How does a nanobody grip a surface where charged and oily side chains crowd together? That was the problem posed by this site on human testicular acid phosphatase, ACP4, since any group buried in an interface must give up water and find suitable partners instead.

The target sequence: LPEGPLVFVALVFRHGDRAPLASYPMDPHKEVASTLWPRGLGQLTTEGVRQQLELGRFLRSRYEAFLSPEYRREEVYIRSTDFDRTLESAQANLAGLFPEAAPGSPEARWRPIPVHTVPVAEDKLLRFPMRSCPRYHELLREATEAAEYQEALEGWTGFLSRLENFTGLSLVGEPLRRAWKVLDTLMCQQAHGLPLPAWASPDVLRTLAQISALDIGAHVGPPRAAEKAQLTGGILLNAILANFSRVQRLGLPLKMVMYSAHDSTLLALQGALGLYDGHTPPYAACLGFEFRKHLGNPAKDGGNVTVSLFYRNDSAHLPLPLSLPGCPAPCPLGRFYQLTAPARPPAHGVSCHGPYEAAIPPAPVVP

The starting nanobody: ELQLVESGGGLVQAGGSLTVSCAASGSTFSYYEMGWSRQAPGKERELVAMISSGGTIWYADTVKGRFTISRDNAKNTLYLQMNSLKPEDTAMYYCAATYMGEYFVEFDHWGQGTQVTVSG

The two are predicted to dock like this:
């Protein structure tokens, strides 16, 4: 069926390339870290800025017919987590999306664009899991104590022992998370042209990626994937759907909501959608929700809206169109609600500490 | 690499006050979200207070009104002022931090802890 015009877009994207979050003890590049990473560990790099500007330009082109190149406060809302790298990523993205508003434009057209945020301790929308969420930790423990997880961990005992020897990093207690930190450091260094240690062969990197995939699966996948989602990515999914519902109900001019966040934000959202593909979202990866109206039955039926998903995980290729399991694109909005309901917080549901607190947030146009 | 060292624990009478401190080194302290957790014998670890890099504070209901968290970014030090102490506040108190984490982030820098014992 031919799709009608766009009426609303929600975008969730990971920040751009960053410096490593930490060094491991025997890292050969540890001694020159201040030279290699002049903005500091975990900070957005110049490459990260470039990636976000490129994403913004892609969005400009994709939404040329839908969204004016002139920024209008009532039409676009941008929310970030309260981290330098995500705030800066949002700004760089917006410079590509609204090039006339970007720094360096003629003064009559240059205009700063607000990026909204909330304190990290209070960010229930974009930061998963919440720090004080005993129920989520119970679910995660169930997953990590399962036979499949323990058998994989046992199978990696020799590998993990060698990793400790090569890195000097103790893996006691949290071997998979600490292995992930090693992988993160190596990948950041490789992306910036630094030679990997001889021990970090392609086979070692592949094993680290497999370890990461297992641990991610425990966080967002079975067992009880839907309940985990209710406490994580389902919160954001609910907010996306509620923002569209409010726009339609109140006739608001809002056309686009953008969320600048982290790999875990995207992973949790993918988990809620049943679309986690086994891979970590790369820097500047973007998951998009596109709401369209069918032209054949205008205004008579609020159920004539469809939702299509795309995932841009590689700037060298076209975005991947995605479909919910059981709803080929373009998915009718009612069916989208139905299929995602188990993963979204119930209205009366249990939260981290008692009655559910992750109610649908207010529309983003009012702080 | 952030290093955290707690100090200031000790024995205190019920109703008394005590301040514990956490000295940070090895990284840019001001970018970390910081918190205090405690673990009483035979119980699970409990987050009691947090302070964001921007100064926003959260307290657990069990300590609200009695405990005050603060940070001094110039001195790379985190504080927990504990007033009106009760025997159930007896625990090992841990300083914790997260460096604007990626992945499924929880506090991932921890001190070794300082013991607070409230008698009476």
């Amino acid at each position: 069926l031919p799709e009608g015009p766009l009426v609303f877009v929600a975008l969730v994207f990971r920040h751009g390339d960053r410096a490593p979050l930490a060094s491991y003890p025997m890292d050969p590049h540890k001694e020159v870290a201040s030279t290699l990473w002049p903005r500091g560990l975990g900070q957005l790099t110049t490459e990260g800025v470039r990636q976000q500007l490129e994403l913004g330009r892609f969005l400009r082109s994709r939404y040329e017919a839908f969204l004016s190149p002139e920024y209008r406060r009532e039409e676009v809302y941008i929310r970030s987590t309260d981290f330098d790298r995500t705030l800066e990523s949002a700004q760089a993205n917006l410079a590509g999306l609204f090039p006339e508003a970007a720094p360096g434009s003629p003064e009559a057209r240059w205009r700063p664009i607000p990026v909204h945020t909330v304190p990290v301790a209070e960010d229930k929308l974009l930061r998963f899991p919440m720090r004080s969420c005993p129920r989520y930790h119970e679910l995660l423990r169930e997953a990590t104590e399962a036979a499949e997880y323990q058998e994989a961990l046992e199978g990696w005992t020799g590998f993990l022992s060698r990793l400790e020897n090569f890195t000097g990093l103790s893996l006691v207690g949290e071997p998979l998370r600490r292995a992930w930190k090693v992988l993160d450091t190596l990948m950041c260094q490789q992306a910036h042209g630094l030679p990997l240690p001889a021990w970090a062969s392609p086979d070692v990197l592949r094993t680290l990626a497999q370890i990461s995939a297992l641990d991610i699966g425990a966080h967002v996948g079975p067992p009880r994937a839907a309940e985990k989602a209710q406490l994580t990515g389902g919160i954001l999914l609910n907010a996306i759907l509620a923002n569209f519902s409010r726009v339609q109900r109140l006739g608001l001019p809002l056309k686009m909501v953008m969320y600048s966040a982290h790999d875990s934000t995207l992973l949790a959202l993918q988990g809620a959608l049943g679309l986690y593909d086994g891979h970590t979202p790369p820097y500047a990866a973007c998951l998009g929700f596109e709401f369209r109206k069918h032209l054949g039955n205008p205004a008579k039926d609020g159920g004539n809206v469809t939702v299509s998903l795309f995932y841009r995980n590689d700037s060298a290729h076209l975005p991947l169109p995605l479909s919910l399991p059981g709803c080929p694109a373009p998915c009718p909005l009612g069916r989208f609600y139905q299929l995602t309901a188990p993963a979204r917080p119930p209205a009366h549901g249990v939260s981290c500490h008692g009655p559910y607190e992750a109610a649908i947030p207010p529309a983003p146009v009012v702080p | 690499e952030l290093q955290l060292v707690e100090s200031g624990g000790g024995l205190v009478q019920a109703g008394g006050s005590l301040t514990v401190s956490c000295a940070a080194s090895g990284s840019t302290f001001s970018y970390y979200e910081m918190g205090w957790s405690r673990q009483a014998p035979g119980k699970e670890r409990e987050l009691v207070a947090m302070i964001s890099s921007g100064g926003t504070i959260w307290y657990a209901d069990t300590v609200k009104g009695r405990f005050t968290i603060s940070r001094d970014n110039a001195k790379n030090t985190l504080y927990l002022q504990m007033n009106s102490l009760k025997p159930e506040d007896t625990a090992m108190y841990y300083c914790a931090a997260t460096y604007m984490g990626e992945y499924f982030v929880e506090f991932d820098h921890w001190g070794q802890g300082t013991q607070v014992t409230v008698s009476g």

Every structure and outcome here was computed, and none was confirmed by experiment. Residues were numbered sequentially along each chain, without an antibody scheme.

## Round 1: Y99S

In the binder's CDR3, Y99 rested against target L21 and L41 and hydrogen-bonded to the L41 backbone. Y99S seemed to leave predicted affinity intact, so the starting design remained the current lead. Serine only grazed L21, suggesting that the ring's contacts were dispensable.

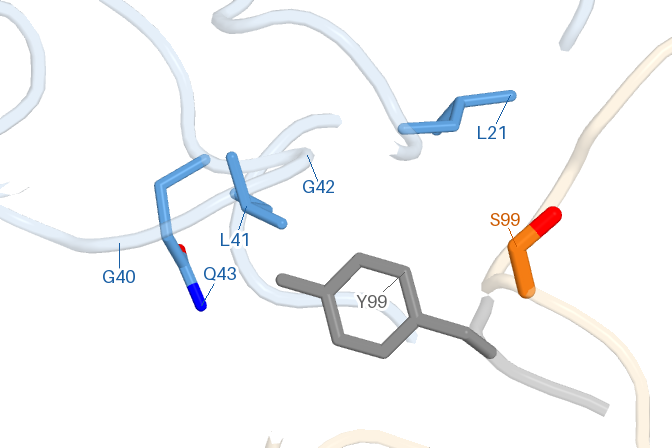
Y99S near target L21 and L41, with the old side chain gray, the new one orange and target residues blue. The close-ups each come from a single predicted structure, whose polar contacts are dashed; the text follows the consensus of the predictions, so the two can differ.

## Round 2: S52E

The binder's S52, in CDR2, had no consistent partner. Swapped into the current lead, S52E did not appreciably alter modelled binding and was set aside. Glutamate reached target V120 and A121 and formed a salt bridge with R131, gains perhaps offset by the cost of desolvating its charge.

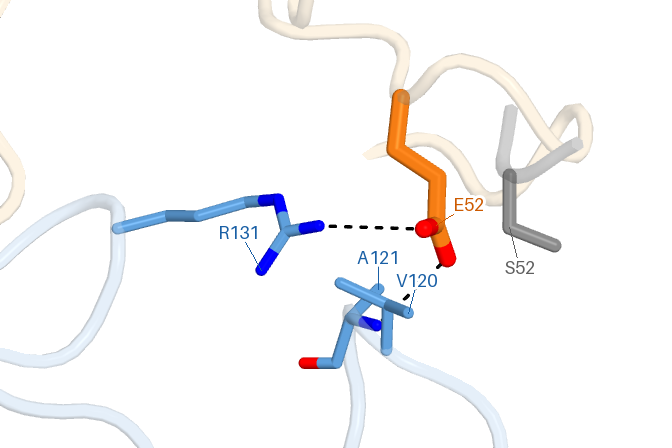
S52E beside target V120, A121 and R131.

## Round 3: S52Y

The same unengaged serine next became tyrosine. For predicted binding, S52Y was slightly beneficial, and it entered the current lead. The ring lay against target V120 and A121, probably covering a small nonpolar patch.

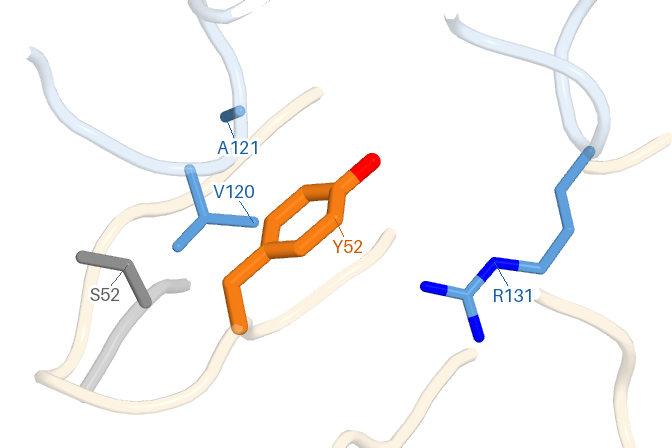
S52Y beside target V120, A121 and R131.

## Round 4: M50D/E102I

The binder's M50, in CDR2, brushed target R131, while E102, in CDR3, paired with target R85 and hydrogen-bonded to H15 and H262. M50D/E102I appeared to leave computed affinity unchanged and was not kept. Aspartate formed a salt bridge with R131, and isoleucine settled against target R177, W180 and K181. One gained charge pair may have balanced one lost, though neither mutation was tested alone.

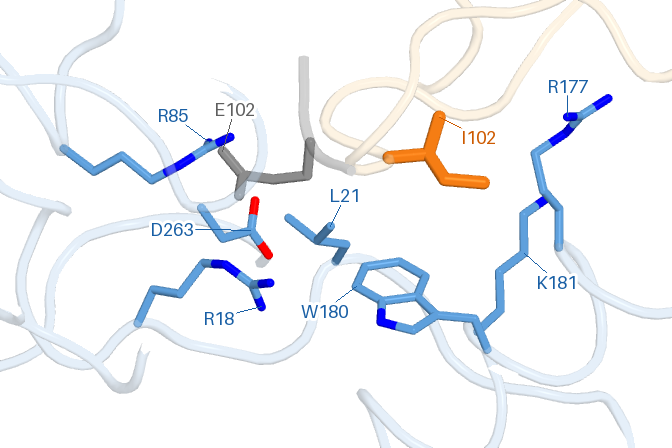
E102I among target R18, R85, R177, W180 and K181.

## Round 5: T98D/Y103V

In the binder's CDR3, T98 skimmed target R131, while Y103 leaned on target W180 and I216 and hydrogen-bonded to D215. Introducing T98D/Y103V made little difference to predicted binding, and the current lead stood. Aspartate bridged target R131 and R177, and valine met R127 and S264. The salt bridges may have compensated for the missing ring.

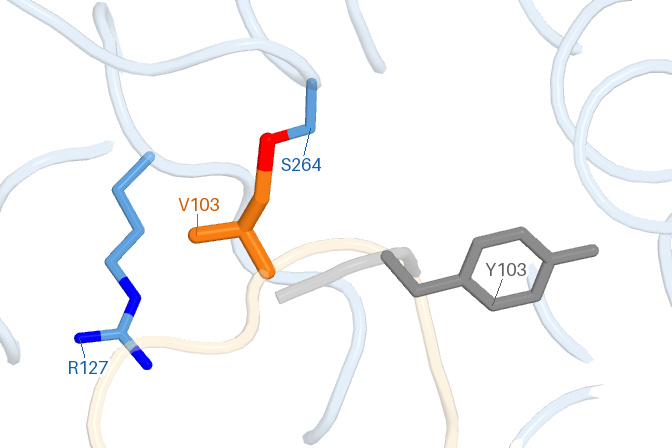
Y103V near target R127 and S264, with the old binder overlaid on the new pose.

## Round 6: M50E/V105E

The binder's M50 barely reached target R131, and V105, in CDR3, sat against that same arginine. As far as modelled binding went, M50E/V105E was strongly beneficial, and both mutations were carried forward. E50 formed a salt bridge with R131, while E105 formed one with target R127 and hydrogen-bonded to R131 through its backbone. Acids presumably suited these arginines better than nonpolar side chains did, but the credit belonged to the pair.

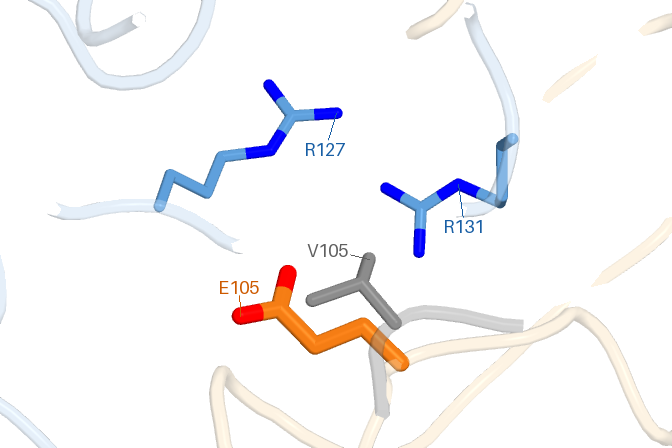
V105E beside target R127 and R131.

## Round 7: E105V/F107S

The binder's E105 now paired with target R127, and its CDR3 neighbour F107 lay against target R131. E105V/F107S seemed to diminish predicted affinity sharply and was dropped. Valine touched target W180, serine hydrogen-bonded to R131, and binder E33 lost its salt bridge to R131. Weaker charge pairing was a likely cause, although removing the ring could also have mattered.

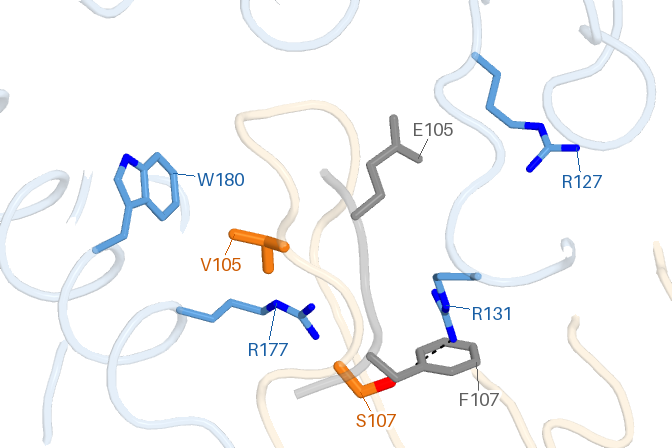
E105V/F107S with target R127, R131, R177 and W180.

## Round 8: Y52S/E105V

The binder's Y52 covered target V120 and A121, and E105 held target R127. Placed in the current lead, Y52S/E105V severely impaired computed binding and was rejected. Serine found no lasting partner, and valine touched target R127 and R131 with no charge to offer. Since tyrosine had earlier brought only a slight gain, losing the glutamate probably mattered more.

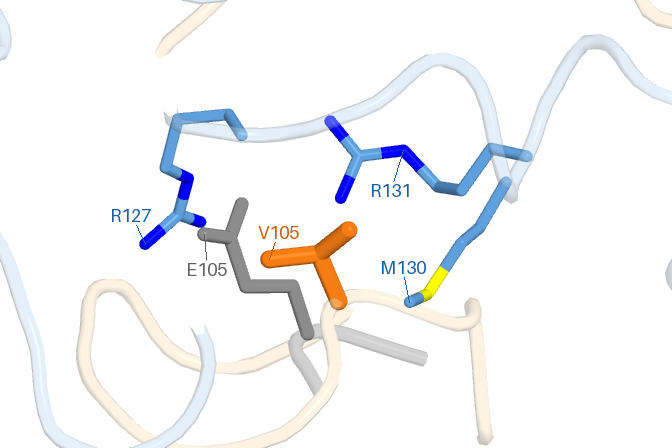
E105V near target R127, M130 and R131.

## Round 9: F104V

The binder's F104, in CDR3, occupied a largely hydrophobic pocket including target F128, I216, H219, V220 and L267. For predicted binding, F104V was roughly neutral, and phenylalanine stayed. Valine contacted only target R177 and H219, so the contacts did not explain this tolerance.

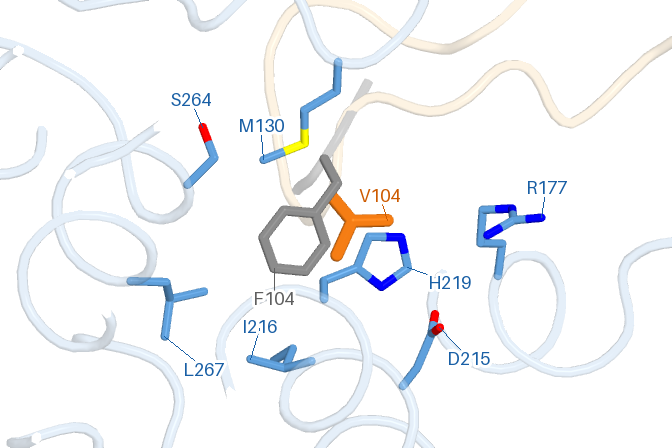
F104V among target R177, I216, H219 and L267.

## Round 10: F104H/E105V

Two binder neighbours changed together: F104, in that pocket, and E105, paired with target R127. F104H/E105V appeared to reduce modelled affinity greatly, and neither mutation was retained. Histidine met target M130, Y136 and H219, while valine lay against R131. Given the tolerance for valine at binder position 104, the lost salt bridge was the likelier cause, though a polar histidine could have added to the cost.

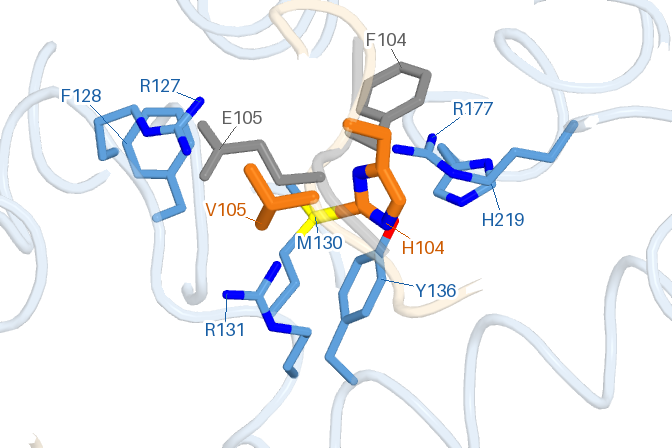
F104H/E105V with target R127, M130, R131, Y136 and H219.

## Round 11: T56S

Back in CDR2, binder T56 lightly touched target P119, V120 and A121. Swapped into the current lead, T56S boosted predicted binding and was kept. Serine nestled against P119 and hydrogen-bonded to the backbone of V120 and A121. Shedding a methyl group plausibly let the hydroxyl approach more closely.

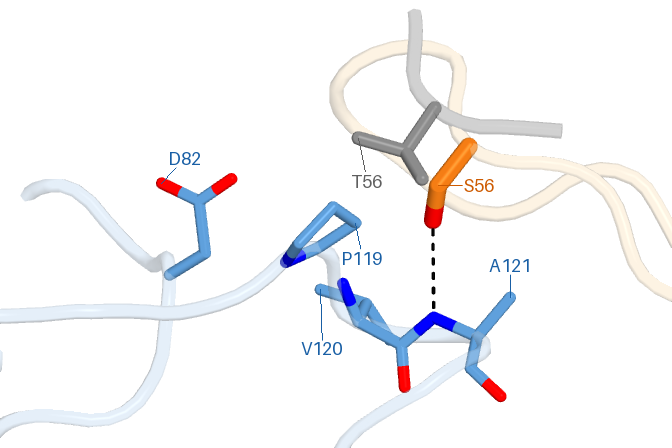
T56S beside target P119, V120 and A121.

## Round 12: Y52D

The binder's Y52 still rested on target V120 and A121. As far as computed binding went, Y52D was highly detrimental, and tyrosine stayed. Aspartate scarcely reached V120, and binder S56 lost its hydrogen bond to A121. Unlike the longer glutamate tried earlier, aspartate made no salt bridge, perhaps stranding a charge beside the nonpolar patch.

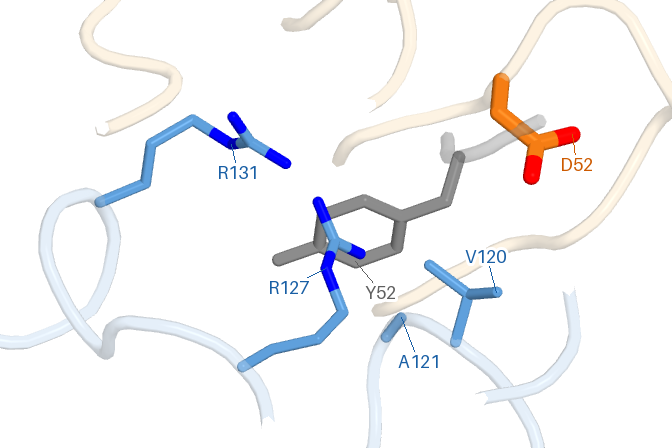
Y52D near target V120, A121, R127 and R131.

## Round 13: G101D

In CDR3, the backbone of binder G101 hydrogen-bonded to target R85 and H262. G101D probably diminished predicted affinity and was not adopted. Aspartate formed a salt bridge with target R131, but those backbone bonds disappeared. The loop may have needed glycine's small size or flexibility to make them.

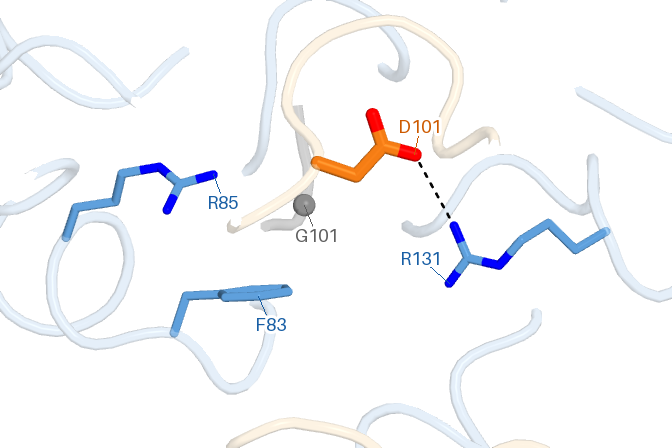
G101D with target F83, R85 and R131.

## Round 14: E33T

In CDR1, binder E33 formed salt bridges with target R127 and R131. Introducing E33T left modelled binding about the same, and the current lead was unchanged. Threonine only brushed R131, but binder Y52 gained hydrogen bonds to both arginines, possibly making up the difference.

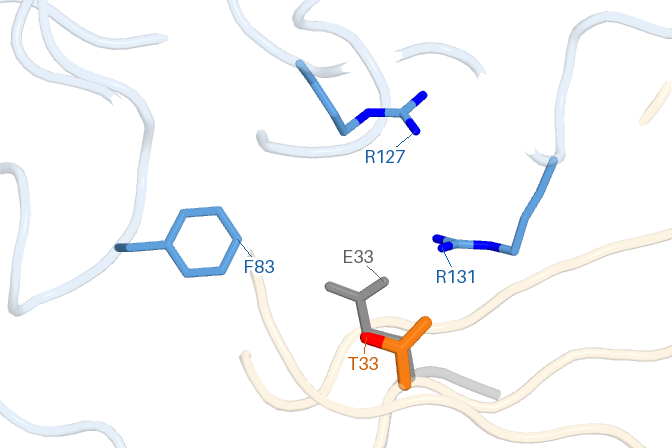
E33T with target F83, R127 and R131.

## What the predictions favored

The best design carried M50E/S52Y/T56S/V105E and was predicted to bind far better than the start, with a confidently modelled interface.

Its sequence: ELQLVESGGGLVQAGGSLTVSCAASGSTFSYYEMGWSRQAPGKERELVAEIYSGGSIWYADTVKGRFTISRDNAKNTLYLQMNSLKPEDTAMYYCAATYMGEYFEEFDHWGQGTQVTVSG

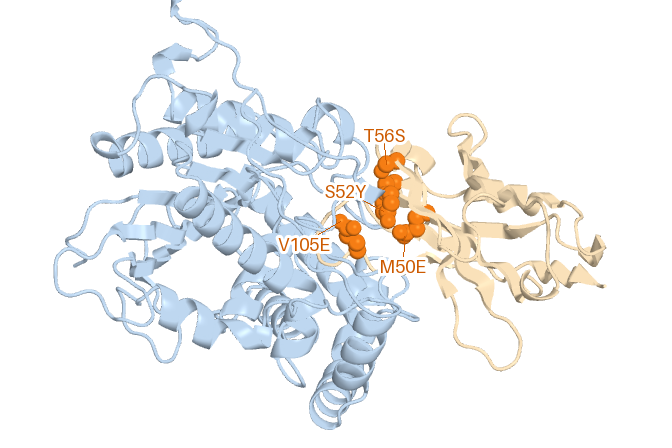
The final complex, with the target pale blue, the binder pale orange and side chains differing from the start as orange spheres.

Above all, the predictions favored glutamates at binder positions 50 and 105, facing target R131 and R127. Every variant that gave up E105 fared far worse, although that mutation never came alone. Along target P119 to A121, they favored an aromatic ring at binder position 52 and a small hydroxyl side chain at 56, and near target R85 they probably favored glycine at 101.

The binder's E33, Y99 and F104 looked well connected, yet each tolerated a smaller replacement, while E102 and Y103 were replaced without net cost in paired mutations. Negative charge was no general recipe for this arginine-rich site. The predictions argued against valine at binder position 105, aspartate at 52 and, less certainly, aspartate at 101.